# Mutating a nanobody against an archaeal output domain-containing protein

The target is the Nitrosopumilus output domain-containing protein, from Archaea.

Target sequence: MPRKSSKDLLKKVIEETLAEYGGEPVKNAVLFHLTKIHGIKPEDVIQKPEEFVKALNDIYGPFEKIIEKELYEKIAQLYGLDCKKKGLVELVKELKT

Starting nanobody, numbered sequentially along its chain: QVQLVEYGGGSVQAGGYLRLSCVASGSSSYFFRAGWYRQAPGKERELVASIFSNSRTYYADSVKGRFTISRDNAKNTVYLQMNSLKPEDTAVYYCAALVLTGTIRYYWGQGTQVTVSS

The two are predicted to dock like this:
């Protein structure tokens, strides 16, 4: 289980990645969609990884694999995880334990 | 409502050049991400190139150094310059874009055929 400060860092990393793909207006639009359509916040990625990825796919469509790869790499770096996992869902499941 | 239309496909000899364009209609919003995908018969659709609103680009390894993606925001158009074409570049090429108009939505074009003869 990540510490509270690690959850804050995770949220920050996710939000920065979203902003990198279109600035603050895009980040805010994506967060709004996650919250209003899917009931998901960035910090939910660890507890609800399948729902988080499904929500990203609904938003990003053909671009979902790109954003998922960016998140995978940054989250793996944040927690010092091995990049051998197949995808974001499998990667963050290690953090639940 | 946004519609994406691809132009510029056709047949060329190996070593030749083509320039694809993807024109968006119906929105005053920017493409904050746009890209080109391709699908050869019997294969999965694959990402070829993508461009972000900040002009960052991504290229598949198979096209690096040969293809260039660019955008013209005033015309709501994304381009793919394809140089040094090879027979393995033969595919239907699809434009895709993420657009912010009040909400975030993605769109696909209908595709344009590119055929490269040896």
């Amino acid at each position: 289980m990540p510490r509270k400060s690690s959850k804050d860092l995770l949220k920050k990393v996710i939000e920065e990645t979203l902003a990198e793909y279109g600035g603050e207006p895009v980040k805010n639009a994506v967060l709004f969609h996650l919250t209003k359509i899917h009931g998901i916040k960035p910090e939910d990625v660890i507890q609800k990884p399948e729902e988080f990825v499904k929500a990203l796919n609904d938003i990003y469509g053909p671009f979902e694999k790109i954003i998922e790869k960016e998140l995978y790499e940054k989250i793996a770096q944040l927690y010092g995880l091995d990049c051998k996992k197949k995808g974001l869902v499998e990667l963050v499941k290690e953090l639940k334990t | 409502q946004v519609q994406l239309v691809e132009y510029g496909g056709g047949s060329v000899q190996a070593g030749g050049y083509l320039r694809l364009s993807c024109v968006a209609s119906g929105s005053s919003s920017y493409f904050f991400r746009a890209g080109w995908y391709r699908q050869a018969p019997g294969k999965e659709r694959e990402l070829v190139a993508s461009i972000f609103s900040n002009s960052r680009t991504y290229y598949a390894d198979s096209v690096k150094g040969r293809f260039t993606i660019s955008r013209d925001n005033a015309k709501n158009t994304v381009y793919l310059q394809m140089n040094s074409l090879k027979p393995e570049d033969t595919a239907v090429y699809y434009c895709a874009a993420l657009v912010l108009t009040g909400t975030i939505r993605y769109y696909w074009g209908q595709g344009t055929q590119v055929t490269v003869s040896s």

All structures and binding outcomes here are computed predictions, and none has been measured experimentally.

## 1. F52W+A96R

With F52W+A96R, predicted affinity decreases sharply, and the starting design remains the parent. The binder's Phe52, in CDR2, rests on target Tyr21, while Ala96, in CDR3, sits against target Pro62 and Phe63. The mutant has no reliable placement on the target. A long, charged arginine may fit poorly in alanine's hydrophobic niche, but the larger ring at 52 could also be responsible.

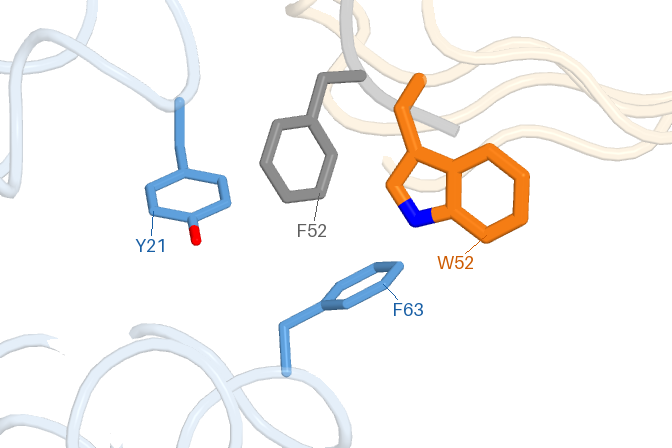
F52W near target Tyr21 and Phe63, with the old side chain in gray, the new one in orange and target residues in blue. Each close-up shows one of several predicted models, with close polar atoms joined by dashes; the text counts only contacts that most of the models share.

## 2. S50N+L98V+Y106V

The mutant S50N+L98V+Y106V ranks far lower and is dropped. In the parent, CDR2's Ser50 only grazes target Phe63 and Ile66. In CDR3, Leu98 meets target Tyr60 and Phe63, and Tyr106 covers Tyr60, Gly61 and Pro62. Two shorter valines plausibly leave this patch underfilled, though the mutant's binding mode is too uncertain to tell.

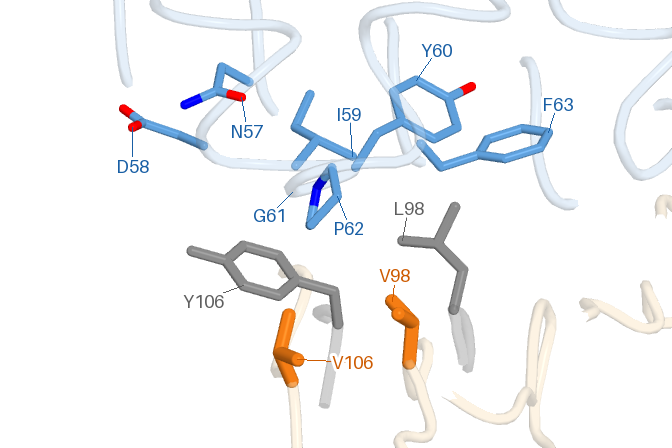
Y106V and L98V beside the target stretch from Asn57 to Phe63.

## 3. L98F

L98F alone brings a large decrease in predicted affinity, so the parent stays. Leucine's contacts with target Tyr60 and Phe63 give way to no dependable complex. Since phenylalanine is also hydrophobic, the likely problem is shape: a rigid ring may not fit where a branched side chain does.

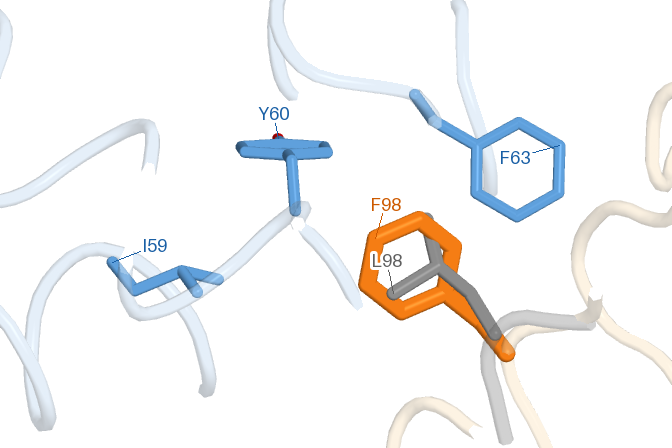
L98F laid onto the parent's pose, with target Ile59, Tyr60 and Phe63.

## 4. Y106P

Y106P ranks far below the parent and is discarded. The binder loses the ring that lies across target Tyr60, Gly61 and Pro62, and no clear binding mode remains. Proline also restricts the backbone and removes an amide hydrogen, so distortion of CDR3 may add to the loss of surface.

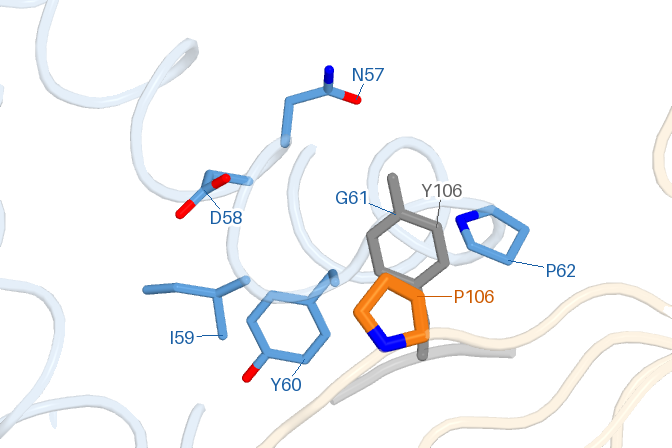
Y106P beside target residues Asn57 to Pro62.

## 5. F52R+S53G

Predicted affinity increases with F52R+S53G, which becomes the parent. The binder's Arg52 keeps phenylalanine's contact with target Tyr21, adds Glu20 and forms a salt bridge with Glu70. Arginine suits such a site because its hydrocarbon stem can lie on a ring while its tip reaches a carboxylate.

Gly53 brushes only Tyr21, where serine also brushed Gly22, and binder Arg33 gains contact with target Ile67. The salt bridge is an appealing explanation, but the two mutations are not tested separately.

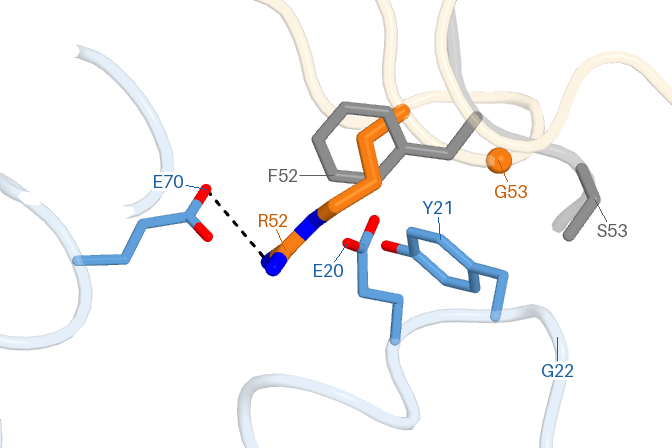
F52R and S53G with target Glu20, Tyr21, Gly22 and Glu70.

## 6. A97P

For A97P, predicted affinity decreases steeply, and the parent is kept. Ala97 in CDR3 makes only glancing contact with target Phe63, which does little to explain why the mutant cannot be placed reliably. Proline may instead disturb the backbone that positions its neighbors, Ala96 and Leu98.

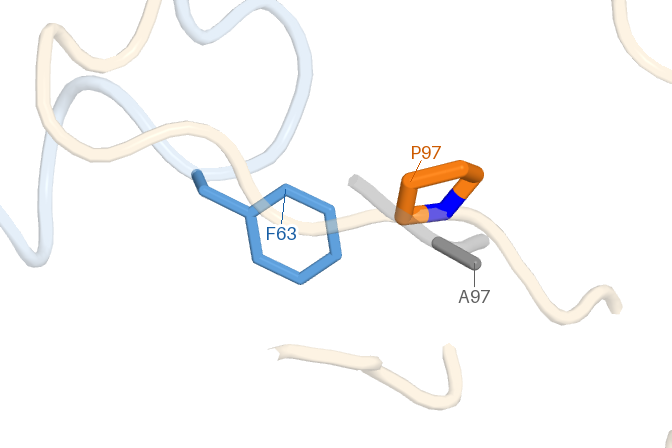
A97P laid onto the parent's pose, near target Phe63.

## 7. L100G+I104L

L100G+I104L ranks lower and is not carried forward. In the parent's CDR3, Leu100 touches target Pro25, and Ile104 lies against Ala29 and Val30. Gly100 makes no lasting contact, and Leu104 merely skims Val26, Val30 and Ile59. Both positions loosen their hold on a hydrophobic helical face, which probably accounts for the decline.

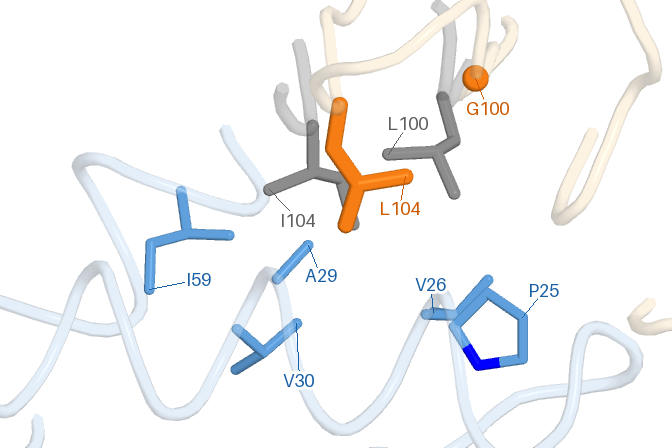
I104L and L100G with target Pro25, Val26, Ala29, Val30 and Ile59.

## 8. F32V

F32V increases predicted affinity and gives a new parent. In CDR1, Phe32 contacts target Gly22 and Val26, whereas valine keeps only Val26. The binder's Tyr30 now meets both, while its Arg33 loses target Ile67. The smaller side chain seems to let a neighbor settle against the target, so a residue can help even as its own footprint shrinks.

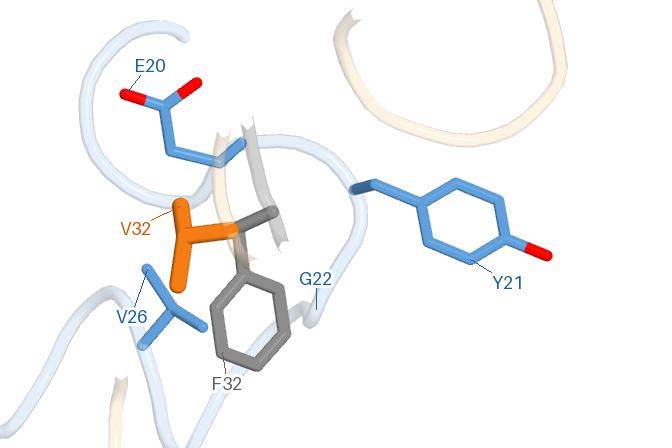
F32V with target Glu20, Tyr21, Gly22 and Val26.

## 9. R56W+L98I+Y106R

Combining R56W+L98I+Y106R lowers the ranking greatly, and the parent stands. CDR2's Arg56, which pairs with target Glu20 and Glu70 in the starting design, has no persistent contact by now. Leu98 and Tyr106 still cover the target's Tyr60 to Phe63 stretch. Reshaping one and charging the other may be why no credible complex forms, although Trp56 could contribute.

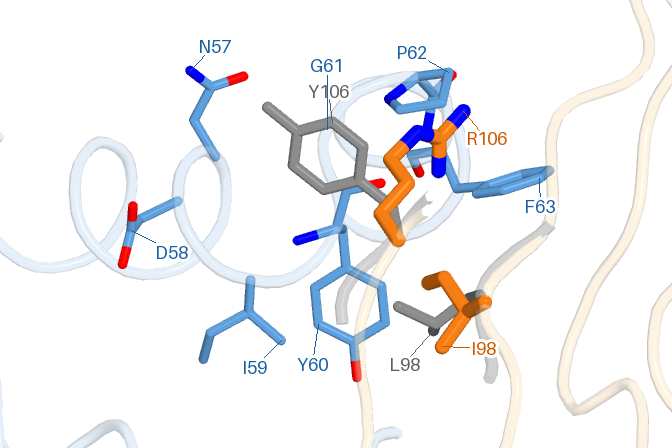
Y106R and L98I laid onto the parent's pose, beside target Asn57 to Phe63.

## 10. R33I+G53D+V99T

The mutant R33I+G53D+V99T ranks higher and takes over as parent. In CDR1, Arg33 touches target Phe63 and forms a salt bridge with Glu70. Isoleucine gives up that bridge and lies against both Tyr21 and Phe63, a natural setting for a hydrophobic side chain. Asp53 extends a light contact with target Tyr21 to Gly22 and Gly23, and CDR3 position 99 has no stable contact before or after.

Elsewhere, binder Arg52 trades a salt bridge with target Glu20 for a hydrogen bond to its backbone. Binder Ile104 gains target Ile59, while Tyr30 loosens from Gly22 and Val26. No single mutation can take the credit.

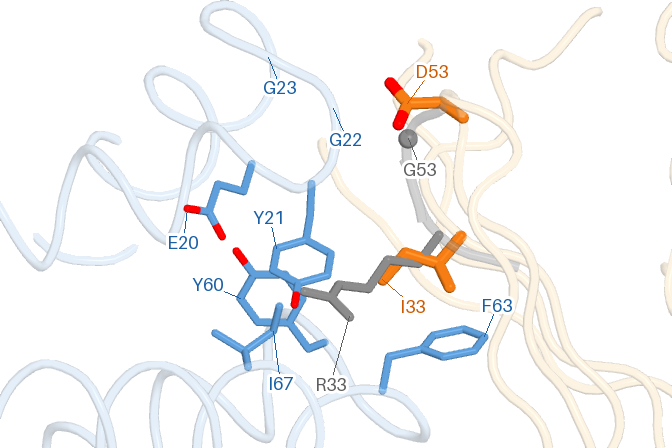
R33I and G53D with target Glu20 to Gly23, Tyr60, Phe63 and Ile67.

## 11. Y30P+D53E+Y106K

Y30P+D53E+Y106K causes a large decrease in predicted affinity and is set aside. Binder Pro30 loses tyrosine's faint contact with target Gly22 and Val26, and Glu53 grazes only Gly22. Lys106 keeps target Tyr60 and hydrogen-bonds to the Asp58 backbone, but leaves Gly61 and Pro62. That new bond, and a new contact from binder Ile104 to target Val30, apparently cannot offset the lost ring and the other changes.

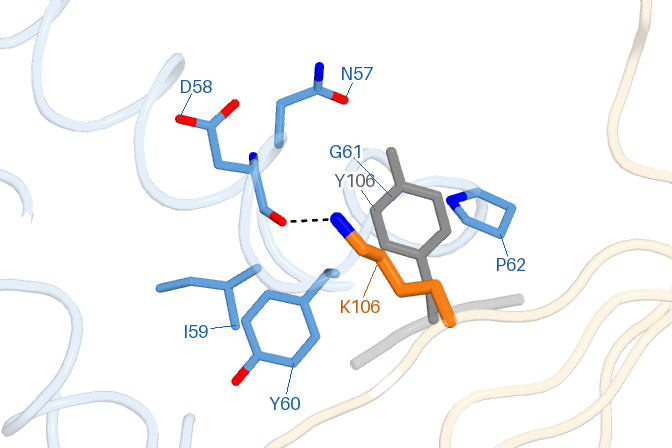
Y106K beside target residues Asn57 to Pro62.

## 12. S50T+Y58L+L100W

With S50T+Y58L+L100W, predicted affinity increases, and this mutant becomes the parent. In CDR2, Ser50 only skims target Ile66, but threonine, with its extra methyl, fits against Phe63 and Ile66. Leu58 also reaches Ile66, where tyrosine had no regular contact. Trp100 keeps leucine's partners, target Pro25 and Val26, and adds Ala29.

Binder Val32 shifts from target Val26 to Gly22, Ile104 swaps Ala29 for Val26, Tyr106 gains Ile59, and Ile33 loses Tyr21. Broader hydrophobic coverage is the likely benefit, though each mutation's share is unknown.

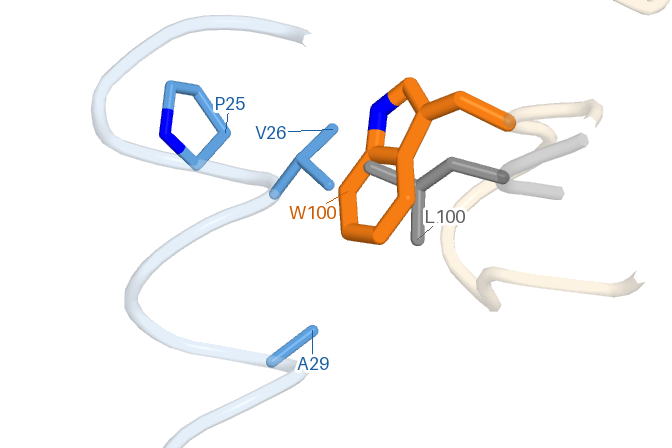
L100W with target Pro25, Val26 and Ala29.

## 13. G35I+A97L+I104W

G35I+A97L+I104W ranks much lower, leaving the parent in place. The binder's Gly35, in CDR1, and Ala97 lie at the fringe of target Phe63, while Ile104 fits against Val26, Val30 and Ile59. All three side chains grow, and the modelled complex becomes unreliable. Crowding at one or more of these sites is a reasonable guess.

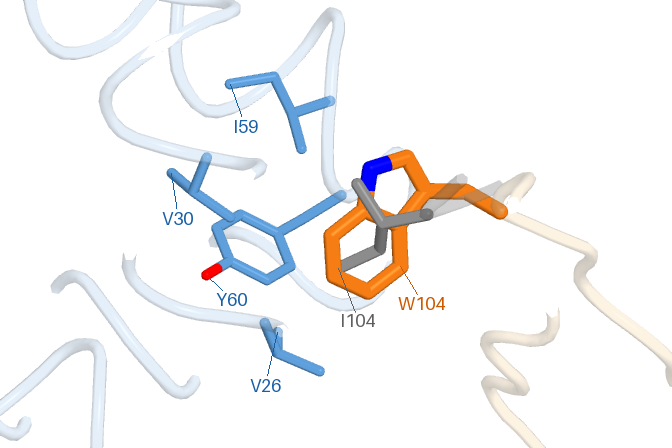
I104W with target Val26, Val30, Ile59 and Tyr60.

## 14. L58N

L58N leaves predicted affinity essentially unchanged, and the parent keeps Leu58. The polar asparagine lets go of target Ile66, and binder Ile104 loses target Ile59. Leucine's contact therefore seems dispensable, which suggests that the gain in mutant 12 owes more to Thr50, Trp100 or the removal of tyrosine.

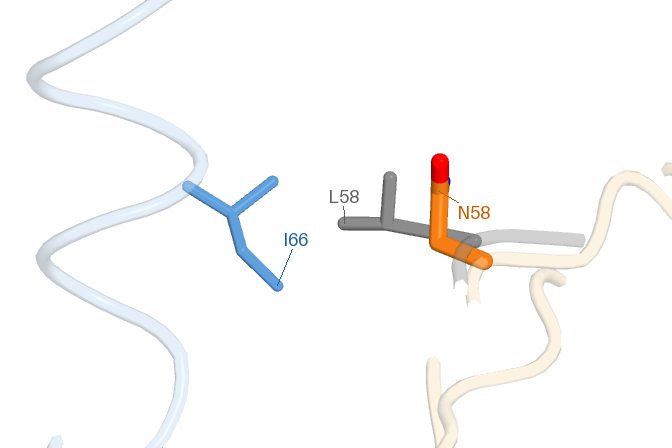
L58N near target Ile66.

## 15. I33L+D53G+A96Q

Predicted affinity decreases markedly for I33L+D53G+A96Q, which is not kept. The parent's Ile33 meets target Phe63, Asp53 brushes Gly22, and Ala96 sits against Pro62 and Phe63. The mutant finds no convincing orientation. Earlier parents tolerate Gly53, so suspicion falls on the reshaped residue 33 or on glutamine, which, like arginine in mutant 1, puts a long polar chain at 96.

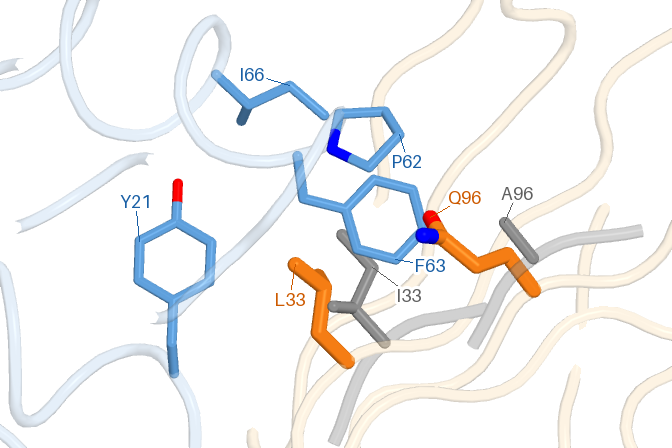
I33L and A96Q with target Tyr21, Pro62, Phe63 and Ile66.

## 16. R52M

R52M ranks about level with the parent, which retains arginine. Binder Arg52 lies on target Tyr21 and makes both a salt bridge and a backbone hydrogen bond with Glu20. Methionine gives up those polar bonds, keeps Tyr21 and adds Ile66.

Binder Ile33 and Asp53 also gain Tyr21, and Asp53 hydrogen-bonds to the target's Gly22 backbone. Meanwhile Val32 loses target Gly22, and Ile104 and Tyr106 lose Ile59. These exchanges appear to balance, so a positive charge at 52 looks optional.

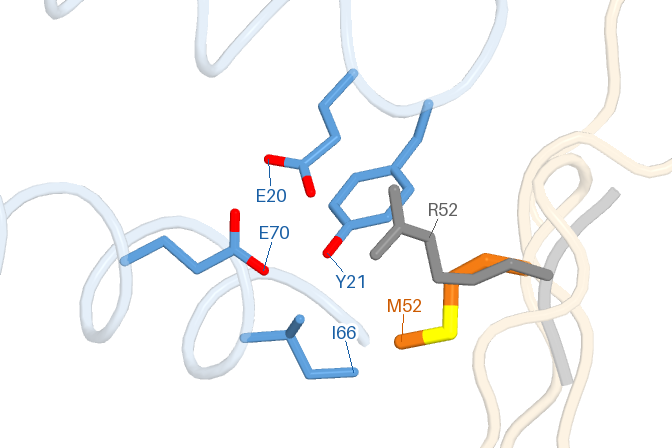
R52M with target Glu20, Tyr21, Ile66 and Glu70.

## The final design

Mutant 12 is the best overall, ranking far above the start with a confidently predicted interface. It carries F32V+R33I+S50T+F52R+S53D+Y58L+V99T+L100W.

Final sequence: QVQLVEYGGGSVQAGGYLRLSCVASGSSSYFVIAGWYRQAPGKERELVATIRDNSRTLYADSVKGRFTISRDNAKNTVYLQMNSLKPEDTAVYYCAALTWTGTIRYYWGQGTQVTVSS

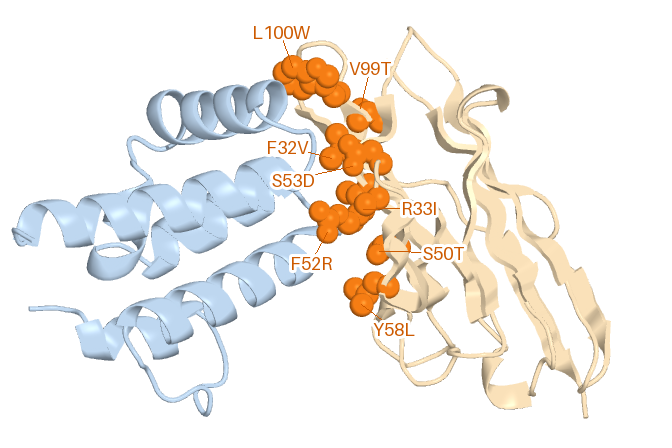
The final complex, with the target in pale blue, the binder in pale orange and side chains that differ from the start as orange spheres.

## What this target wants from a binder

The predictions favor close hydrophobic coverage of the target's Tyr60 to Phe63 stretch. The binder supplies a small Ala96, a branched Leu98 and an aromatic Tyr106, with Ile33 and Thr50 also meeting Phe63. Framework residues Tyr37 and Trp108, never mutated here, contact target Pro62, and Tyr37 hydrogen-bonds to its backbone.

On the target helix from Pro25 to Val30, the favored design places a large Trp100 and a medium-sized Ile104. Near target Tyr21 and Gly22, valine is preferred to phenylalanine at binder position 32. Position 52 accepts a long, flexible arginine or methionine against Tyr21, and position 58 does about as well with asparagine as with leucine.

The clearest things to avoid are phenylalanine at 98 and proline at 97 or 106, each of which sharply decreases predicted affinity by itself. Combined mutants also argue, less directly, against other replacements of Leu98 or Tyr106, long polar residues at 96, glycine at 100, and extra bulk at 35, 97 and 104.